# Exploring a nanobody interface with a UPF0147 family protein

The target was a UPF0147 family protein from a Candidatus Woesearchaeota archaeon.

Target sequence: MVGKKQVDQVIEFLSDLKEESGVPKNVKSKIQEIINSLHDRSDISIKINKALTNLEEIADDANMQSYTRTQIWNVISLLEKLAC

Starting nanobody, numbered sequentially rather than by an antibody scheme: EVQLQASGGGLVQAGGSLRLSCAASGRTSDIYIFAWFRQAPGKEREFVTAINYKNGGTSYTDSVKGRFTISRDNAKNTVYLEMNSLKPEDTAVYYCATFGFIIDEDDDDLNFYNYWGQGTQVTVSS

All structures and changes in binding were predicted computationally, and none was confirmed by measurement.

## Trial 1: p.Asn52Val

With p.Asn52Val in CDR2, the binder was predicted to roughly match the running best, which remained the starting design. Both side chains lay against target Trp73, so the more hydrophobic valine found no new partner. Elsewhere, binder Phe37 and Ala50 lost contact with target Tyr67 and Thr70, respectively, at no evident cost.

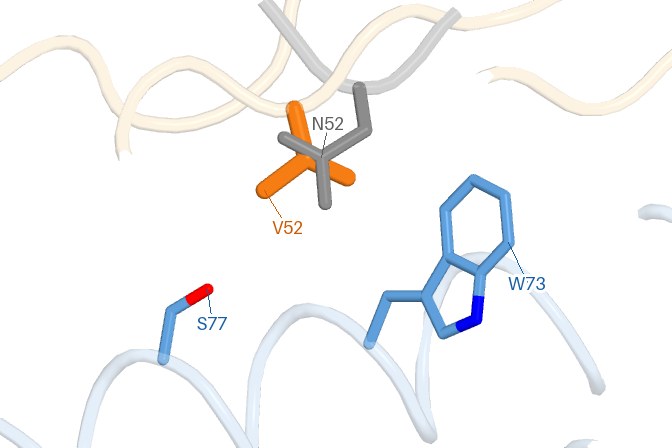
The p.Asn52Val site, with the old side chain gray, the new one orange, and target Trp73 and Ser77 blue. In every panel, a dashed line is a polar contact in that particular model; the text follows the consensus of the predictions, so the two can differ.

## Trial 2: p.Leu110Ile

The predicted effect of p.Leu110Ile on binding was favorable, and this CDR3 replacement was carried forward. Isoleucine kept leucine's contacts with target Gln6, Gln9 and Leu78, including the backbone hydrogen bond to Gln9. Binder Ile103 also reached target Lys81, suggesting that the differently branched side chain helped the loop settle against the helices.

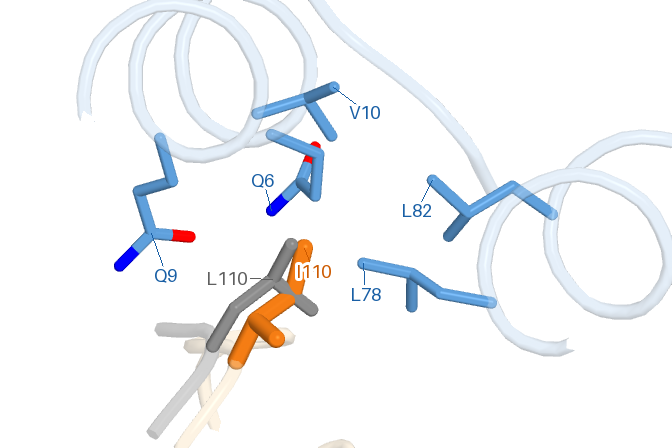
The p.Leu110Ile site with target Gln6, Gln9, Val10, Leu78 and Leu82.

## Trial 3: p.Phe101Ile

For p.Phe101Ile in CDR3, the prediction was strongly unfavorable for binding, and the replacement was dropped. Phenylalanine had rested on target Ser77, Leu78 and Lys81. The variant could not be placed reliably, so its contacts were unknown; isoleucine may have lacked the reach and flat face of the ring.

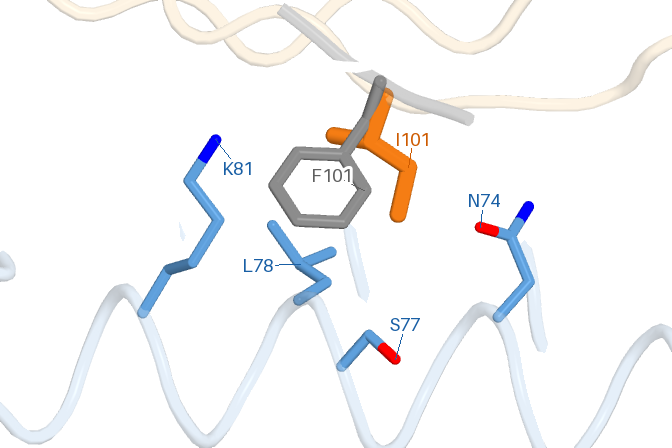
The p.Phe101Ile site with target Asn74, Ser77, Leu78 and Lys81.

## Trial 4: p.Phe112Gln

As a variant of the running best, p.Phe112Gln was predicted to be a stronger binder, and it was kept. This CDR3 phenylalanine had covered target Phe13 and Leu78, whereas glutamine only grazed Phe13. Meanwhile, binder Phe101 exchanged target Ser77 and Lys81 for Phe13, Asn74 and Val75. Removing one ring plausibly let another occupy a more hydrophobic site.

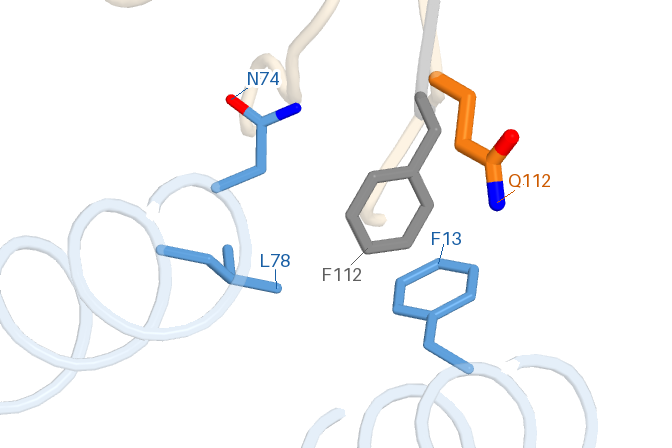
The p.Phe112Gln site with target Phe13, Asn74 and Leu78.

## Trial 5: p.Tyr32Arg and p.Ile51Val

Consider p.Tyr32Arg in CDR1 with p.Ile51Val in CDR2, which together left predicted binding about the same and were not kept. Arginine met target Ser77 as tyrosine had, and valine, like isoleucine, only brushed target Trp73. Binder Ile110 gained target Leu82, while binder Ile33 lost target Thr70.

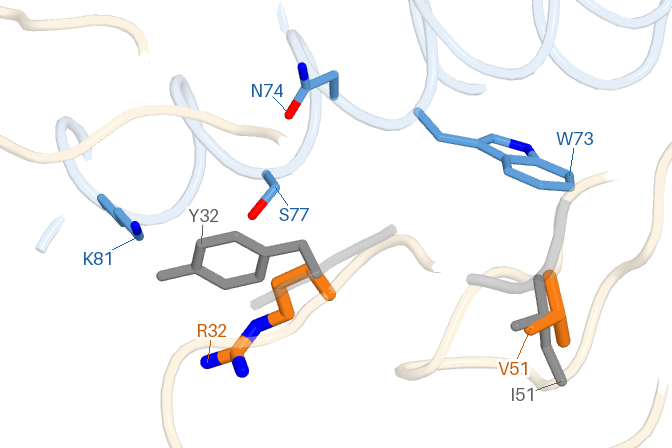
The p.Tyr32Arg and p.Ile51Val sites with target Trp73, Asn74, Ser77 and Lys81.

## Trial 6: p.Tyr32Trp and p.Ile110Ala

With p.Tyr32Trp and p.Ile110Ala in place, the binder was predicted to underperform the running best, and both were discarded. Tryptophan lay against target Glu80, Lys81 and Cys84 instead of Ser77. Alanine retained target Leu78 and the backbone hydrogen bond to Gln9, but gave up packing against Gln6, Gln9 and Phe13.

The binder also shifted, gaining a salt bridge from its Asp30 to target Lys81 while losing contacts with target Tyr67 and Thr70. Either the larger ring or the smaller alanine could have been responsible.

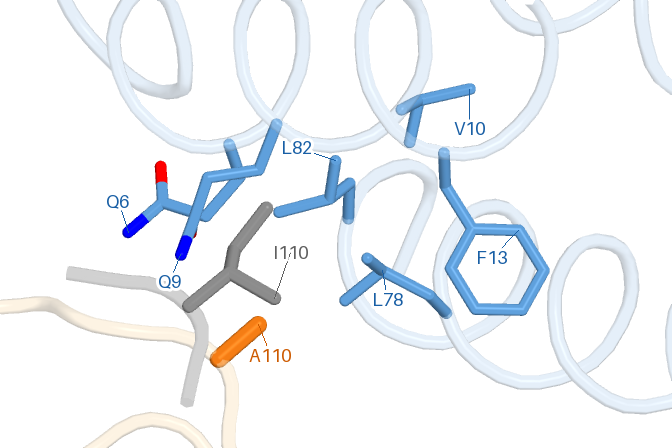
The p.Ile110Ala site with target Gln6, Gln9, Phe13 and Leu78.

## Trial 7: p.Asp108Thr

The computed effect of p.Asp108Thr on binding was severely detrimental, and the running best stood. This CDR3 aspartate had hydrogen-bonded to the backbone of target Met1 and made a backbone hydrogen bond to target Gln6. No dependable model of the variant complex emerged, leaving both lost charge and added branching as possible causes.

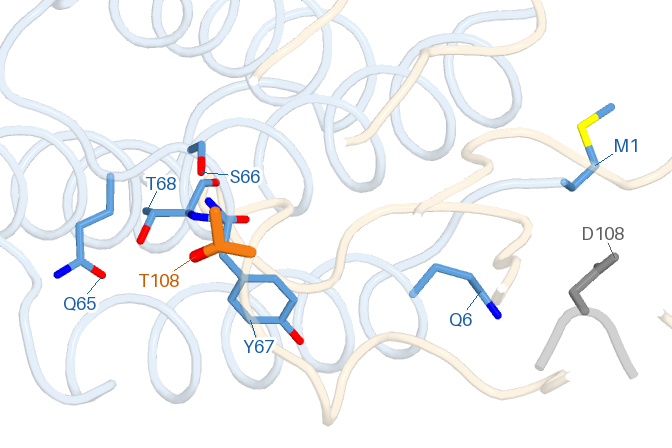
The p.Asp108Thr variant laid onto the earlier design's pose, with target Met1, Gln6, Ser66 and Tyr67.

## Trial 8: p.Asp108Gly

For p.Asp108Gly, the prediction was neutral for binding, and it was not adopted. Glycine lost the hydrogen bond to target Met1 but preserved the backbone bond to Gln6. Aspartate's charge therefore seemed dispensable, pointing toward threonine's shape as the earlier difficulty.

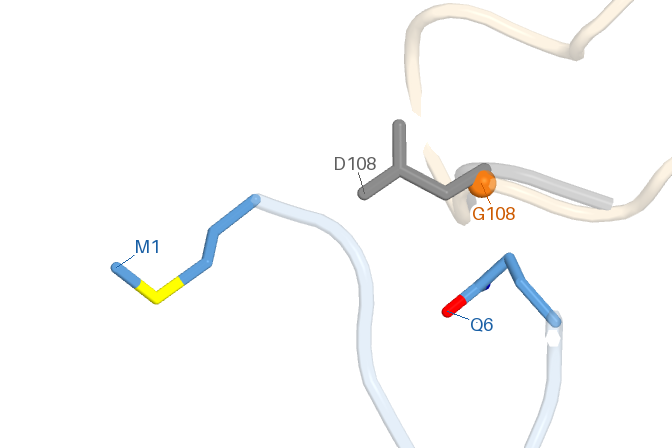
The p.Asp108Gly site with target Met1 and Gln6.

## Trial 9: p.Gly57Leu

As a variant of the running best, p.Gly57Leu was predicted to bind about equally well and was set aside. In CDR2, leucine packed against target Trp73, which glycine had scarcely reached, and binder Ile110 gained target Leu82. The contacts did not explain why this extra packing brought no benefit.

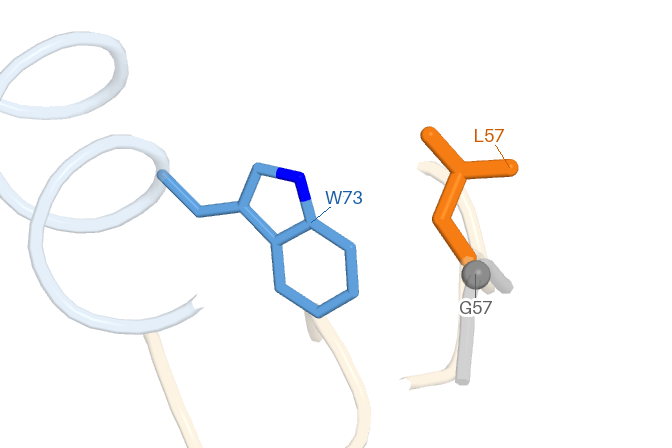
The p.Gly57Leu site with target Trp73.

## Trial 10: p.Asp108Ile

Consider p.Asp108Ile, which worsened predicted binding and was dropped. Isoleucine traded the hydrogen bond to target Met1 for packing against Met1 and Gln6, keeping the backbone bond to Gln6. Binder Asp109 and Ile110 even gained contacts with target Gln9 and Leu82, respectively. Isoleucine and threonine both branch at the beta carbon, so they may have strained a loop shape accessible to aspartate and glycine.

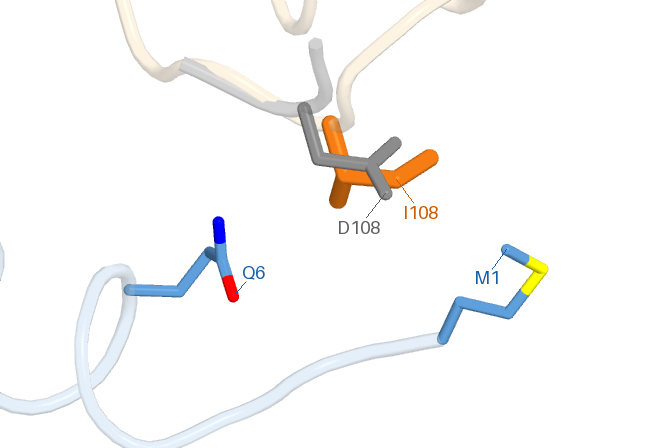
The p.Asp108Ile site with target Met1 and Gln6.

## Trial 11: p.Tyr32Met

With p.Tyr32Met in place, the binder was predicted to roughly match the running best, which stayed unchanged. Methionine only skimmed target Ser77, where tyrosine had packed, and binder Ile33 lost target Thr70. As in trial 5, the tyrosine seemed replaceable.

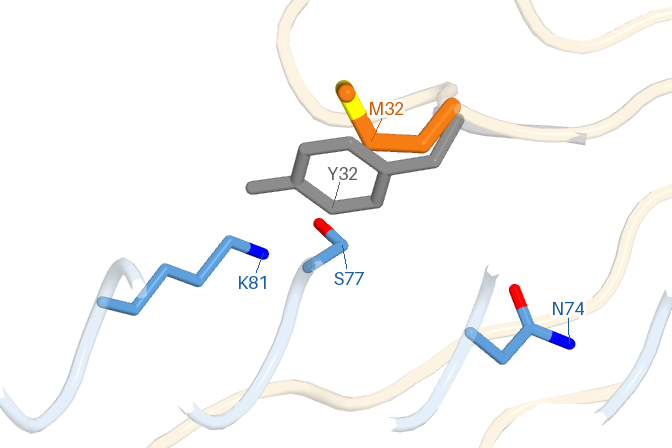
The p.Tyr32Met site with target Asn74, Ser77 and Lys81.

## Trial 12: p.Ile33Asn

The modelled effect of p.Ile33Asn on binding was detrimental, so isoleucine stayed in CDR1. Asparagine formed a hydrogen bond to target Asn74 but surrendered the packing against Thr70 and Trp73. Binder Phe101 and Ile110 also lost contacts, although Asp109 gained a hydrogen bond to target Gln9. Polar groups must shed water to pair up, and the new bonds probably did not repay the lost hydrophobic burial.

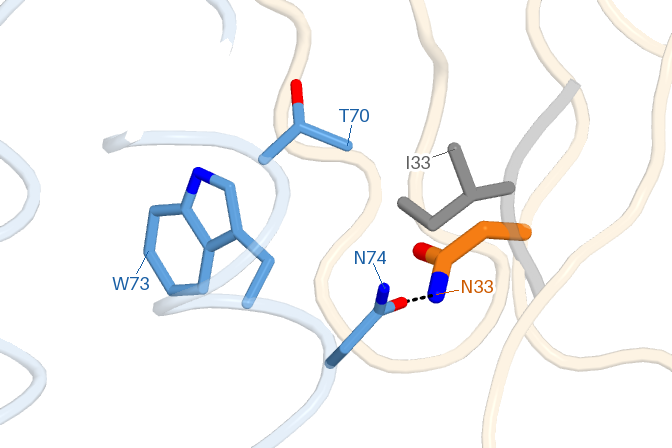
The p.Ile33Asn site with target Thr70, Trp73 and Asn74.

## Trial 13: p.Phe99Ile

For p.Phe99Ile in CDR3, the prediction was unfavorable for binding, and it was discarded. Isoleucine made fuller contact with target Asn74 than phenylalanine had, and binder Ile110 gained target Leu82, but binder Phe101 lost target Val75. The ring at position 99 may have supported the loop despite hardly touching the target.

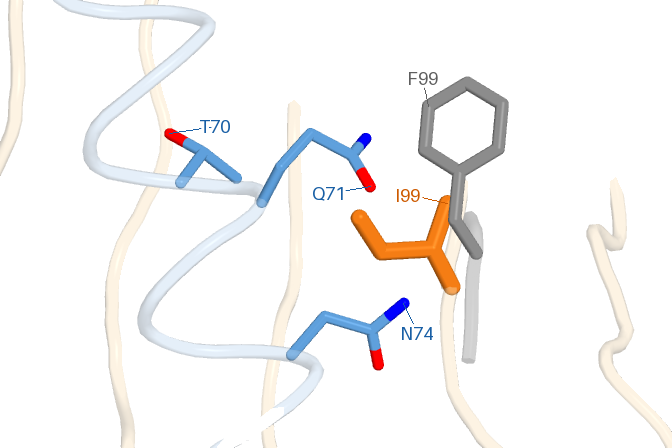
The p.Phe99Ile site with target Thr70, Gln71 and Asn74.

## Trial 14: p.Ile110Gln

As a variant of the running best, p.Ile110Gln was predicted to be a far weaker binder and was not kept. Isoleucine had nestled among target Gln6, Gln9, Phe13 and Leu78. The variant's binding arrangement was uncertain, but a polar amide was probably a poor partner for the last two, both nonpolar.

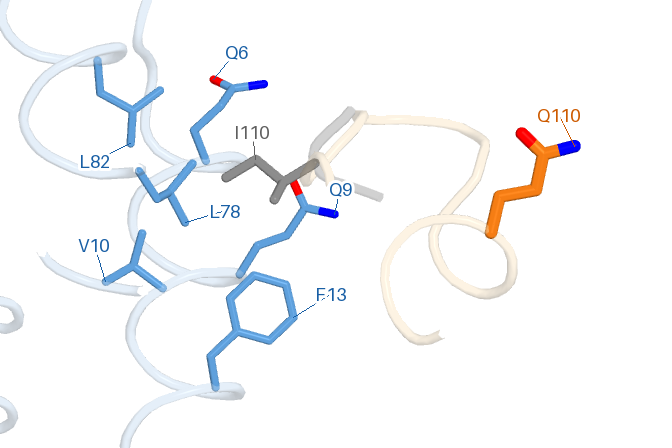
The p.Ile110Gln variant laid onto the earlier design's pose, with target Gln6, Gln9, Phe13 and Leu78.

## Trial 15: p.Tyr32Phe and p.Phe99Tyr

Consider p.Tyr32Phe with p.Phe99Tyr, which together greatly improved predicted binding and gave a new running best. Without its hydroxyl, the binder's ring at position 32 contacted target Trp73 and Asn74 as well as Ser77. Where binder Phe99 had only grazed target Asn74, Tyr99 packed against target Tyr67, Thr70 and Gln71, with a hydrogen bond to Thr70 and a backbone hydrogen bond to Asn74.

Some contacts disappeared, including that of binder Ile110 with target Phe13. Tyrosine's combination of ring and hydroxyl plausibly suited this partly polar helix face, but neither replacement was tried alone, so the credit belonged to the pair.

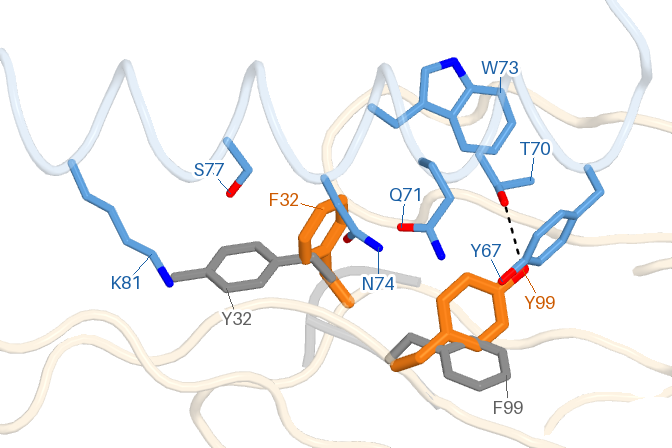
The p.Tyr32Phe and p.Phe99Tyr sites with target Tyr67, Thr70, Gln71, Trp73, Asn74 and Ser77.

## Trial 16: p.Phe101Trp and p.Asp108Gly

With p.Phe101Trp and p.Asp108Gly in place, the binder was predicted to fall far short of the running best, and both were dropped. Binder Phe101 had fitted among target Phe13, Asn74, Val75 and Leu78, while binder Asp108 had made its backbone hydrogen bond to target Gln6. The variant yielded no trustworthy placement. Because glycine had been tolerated in an earlier design, tryptophan's bulk was the likelier cause, though it was not isolated.

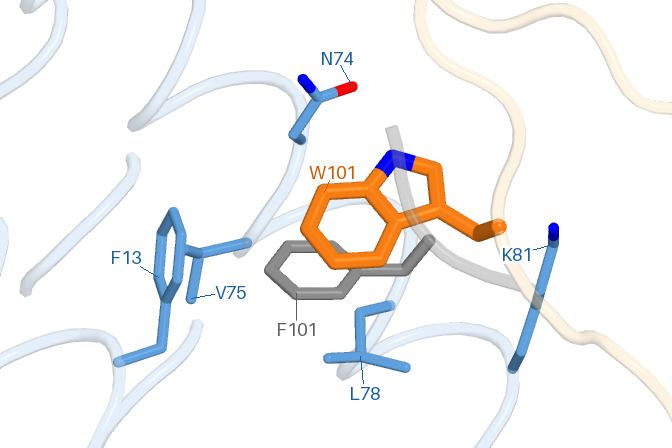
The p.Phe101Trp site in the variant laid onto the earlier design's pose, with target Phe13, Asn74, Val75 and Leu78.

## The final design and what the target wants

The overall best came from trial 15. It carried p.Tyr32Phe, p.Phe99Tyr, p.Leu110Ile and p.Phe112Gln, and was predicted to bind far better than the starting design.

Final sequence: EVQLQASGGGLVQAGGSLRLSCAASGRTSDIFIFAWFRQAPGKEREFVTAINYKNGGTSYTDSVKGRFTISRDNAKNTVYLEMNSLKPEDTAVYYCATYGFIIDEDDDDINQYNYWGQGTQVTVSS

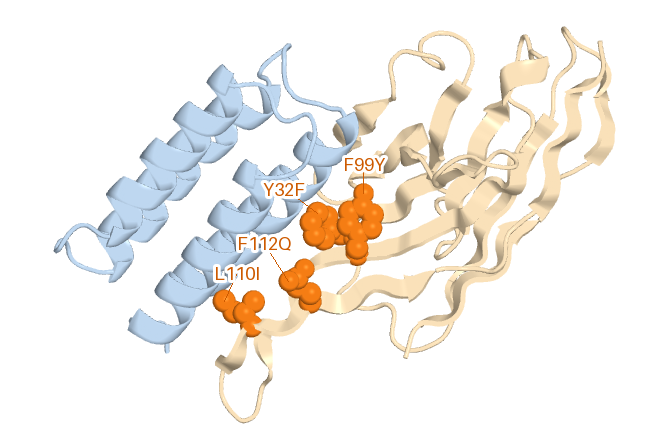
The final complex, with the target pale blue, the binder pale orange, and side chains that differ from the start as orange spheres.

The predictions favored well-fitted hydrophobic side chains around target Leu78: phenylalanine at binder position 101 and isoleucine at 110, with glutamine rather than a second phenylalanine at 112. Along the target helix from Tyr67 to Ser77, they favored nonpolar Ile33 and the pairing of Phe32 with Tyr99 on the binder. Binder framework residues Phe37 and Phe47 contacted target Tyr67, and binder Lys54 and Asp109 formed salt bridges with target Glu80 and Lys5, respectively, but none of these was varied.

The predictions disfavored polar amides at binder positions 33 and 110, isoleucine in place of the rings at 99 and 101, beta-branched residues at 108, and probably tryptophan at 101. Extra hydrophobicity at 52 or 57 made little difference. Overall, they favored side chains whose shape and polarity suited each site, and added contacts alone did not ensure better predicted binding.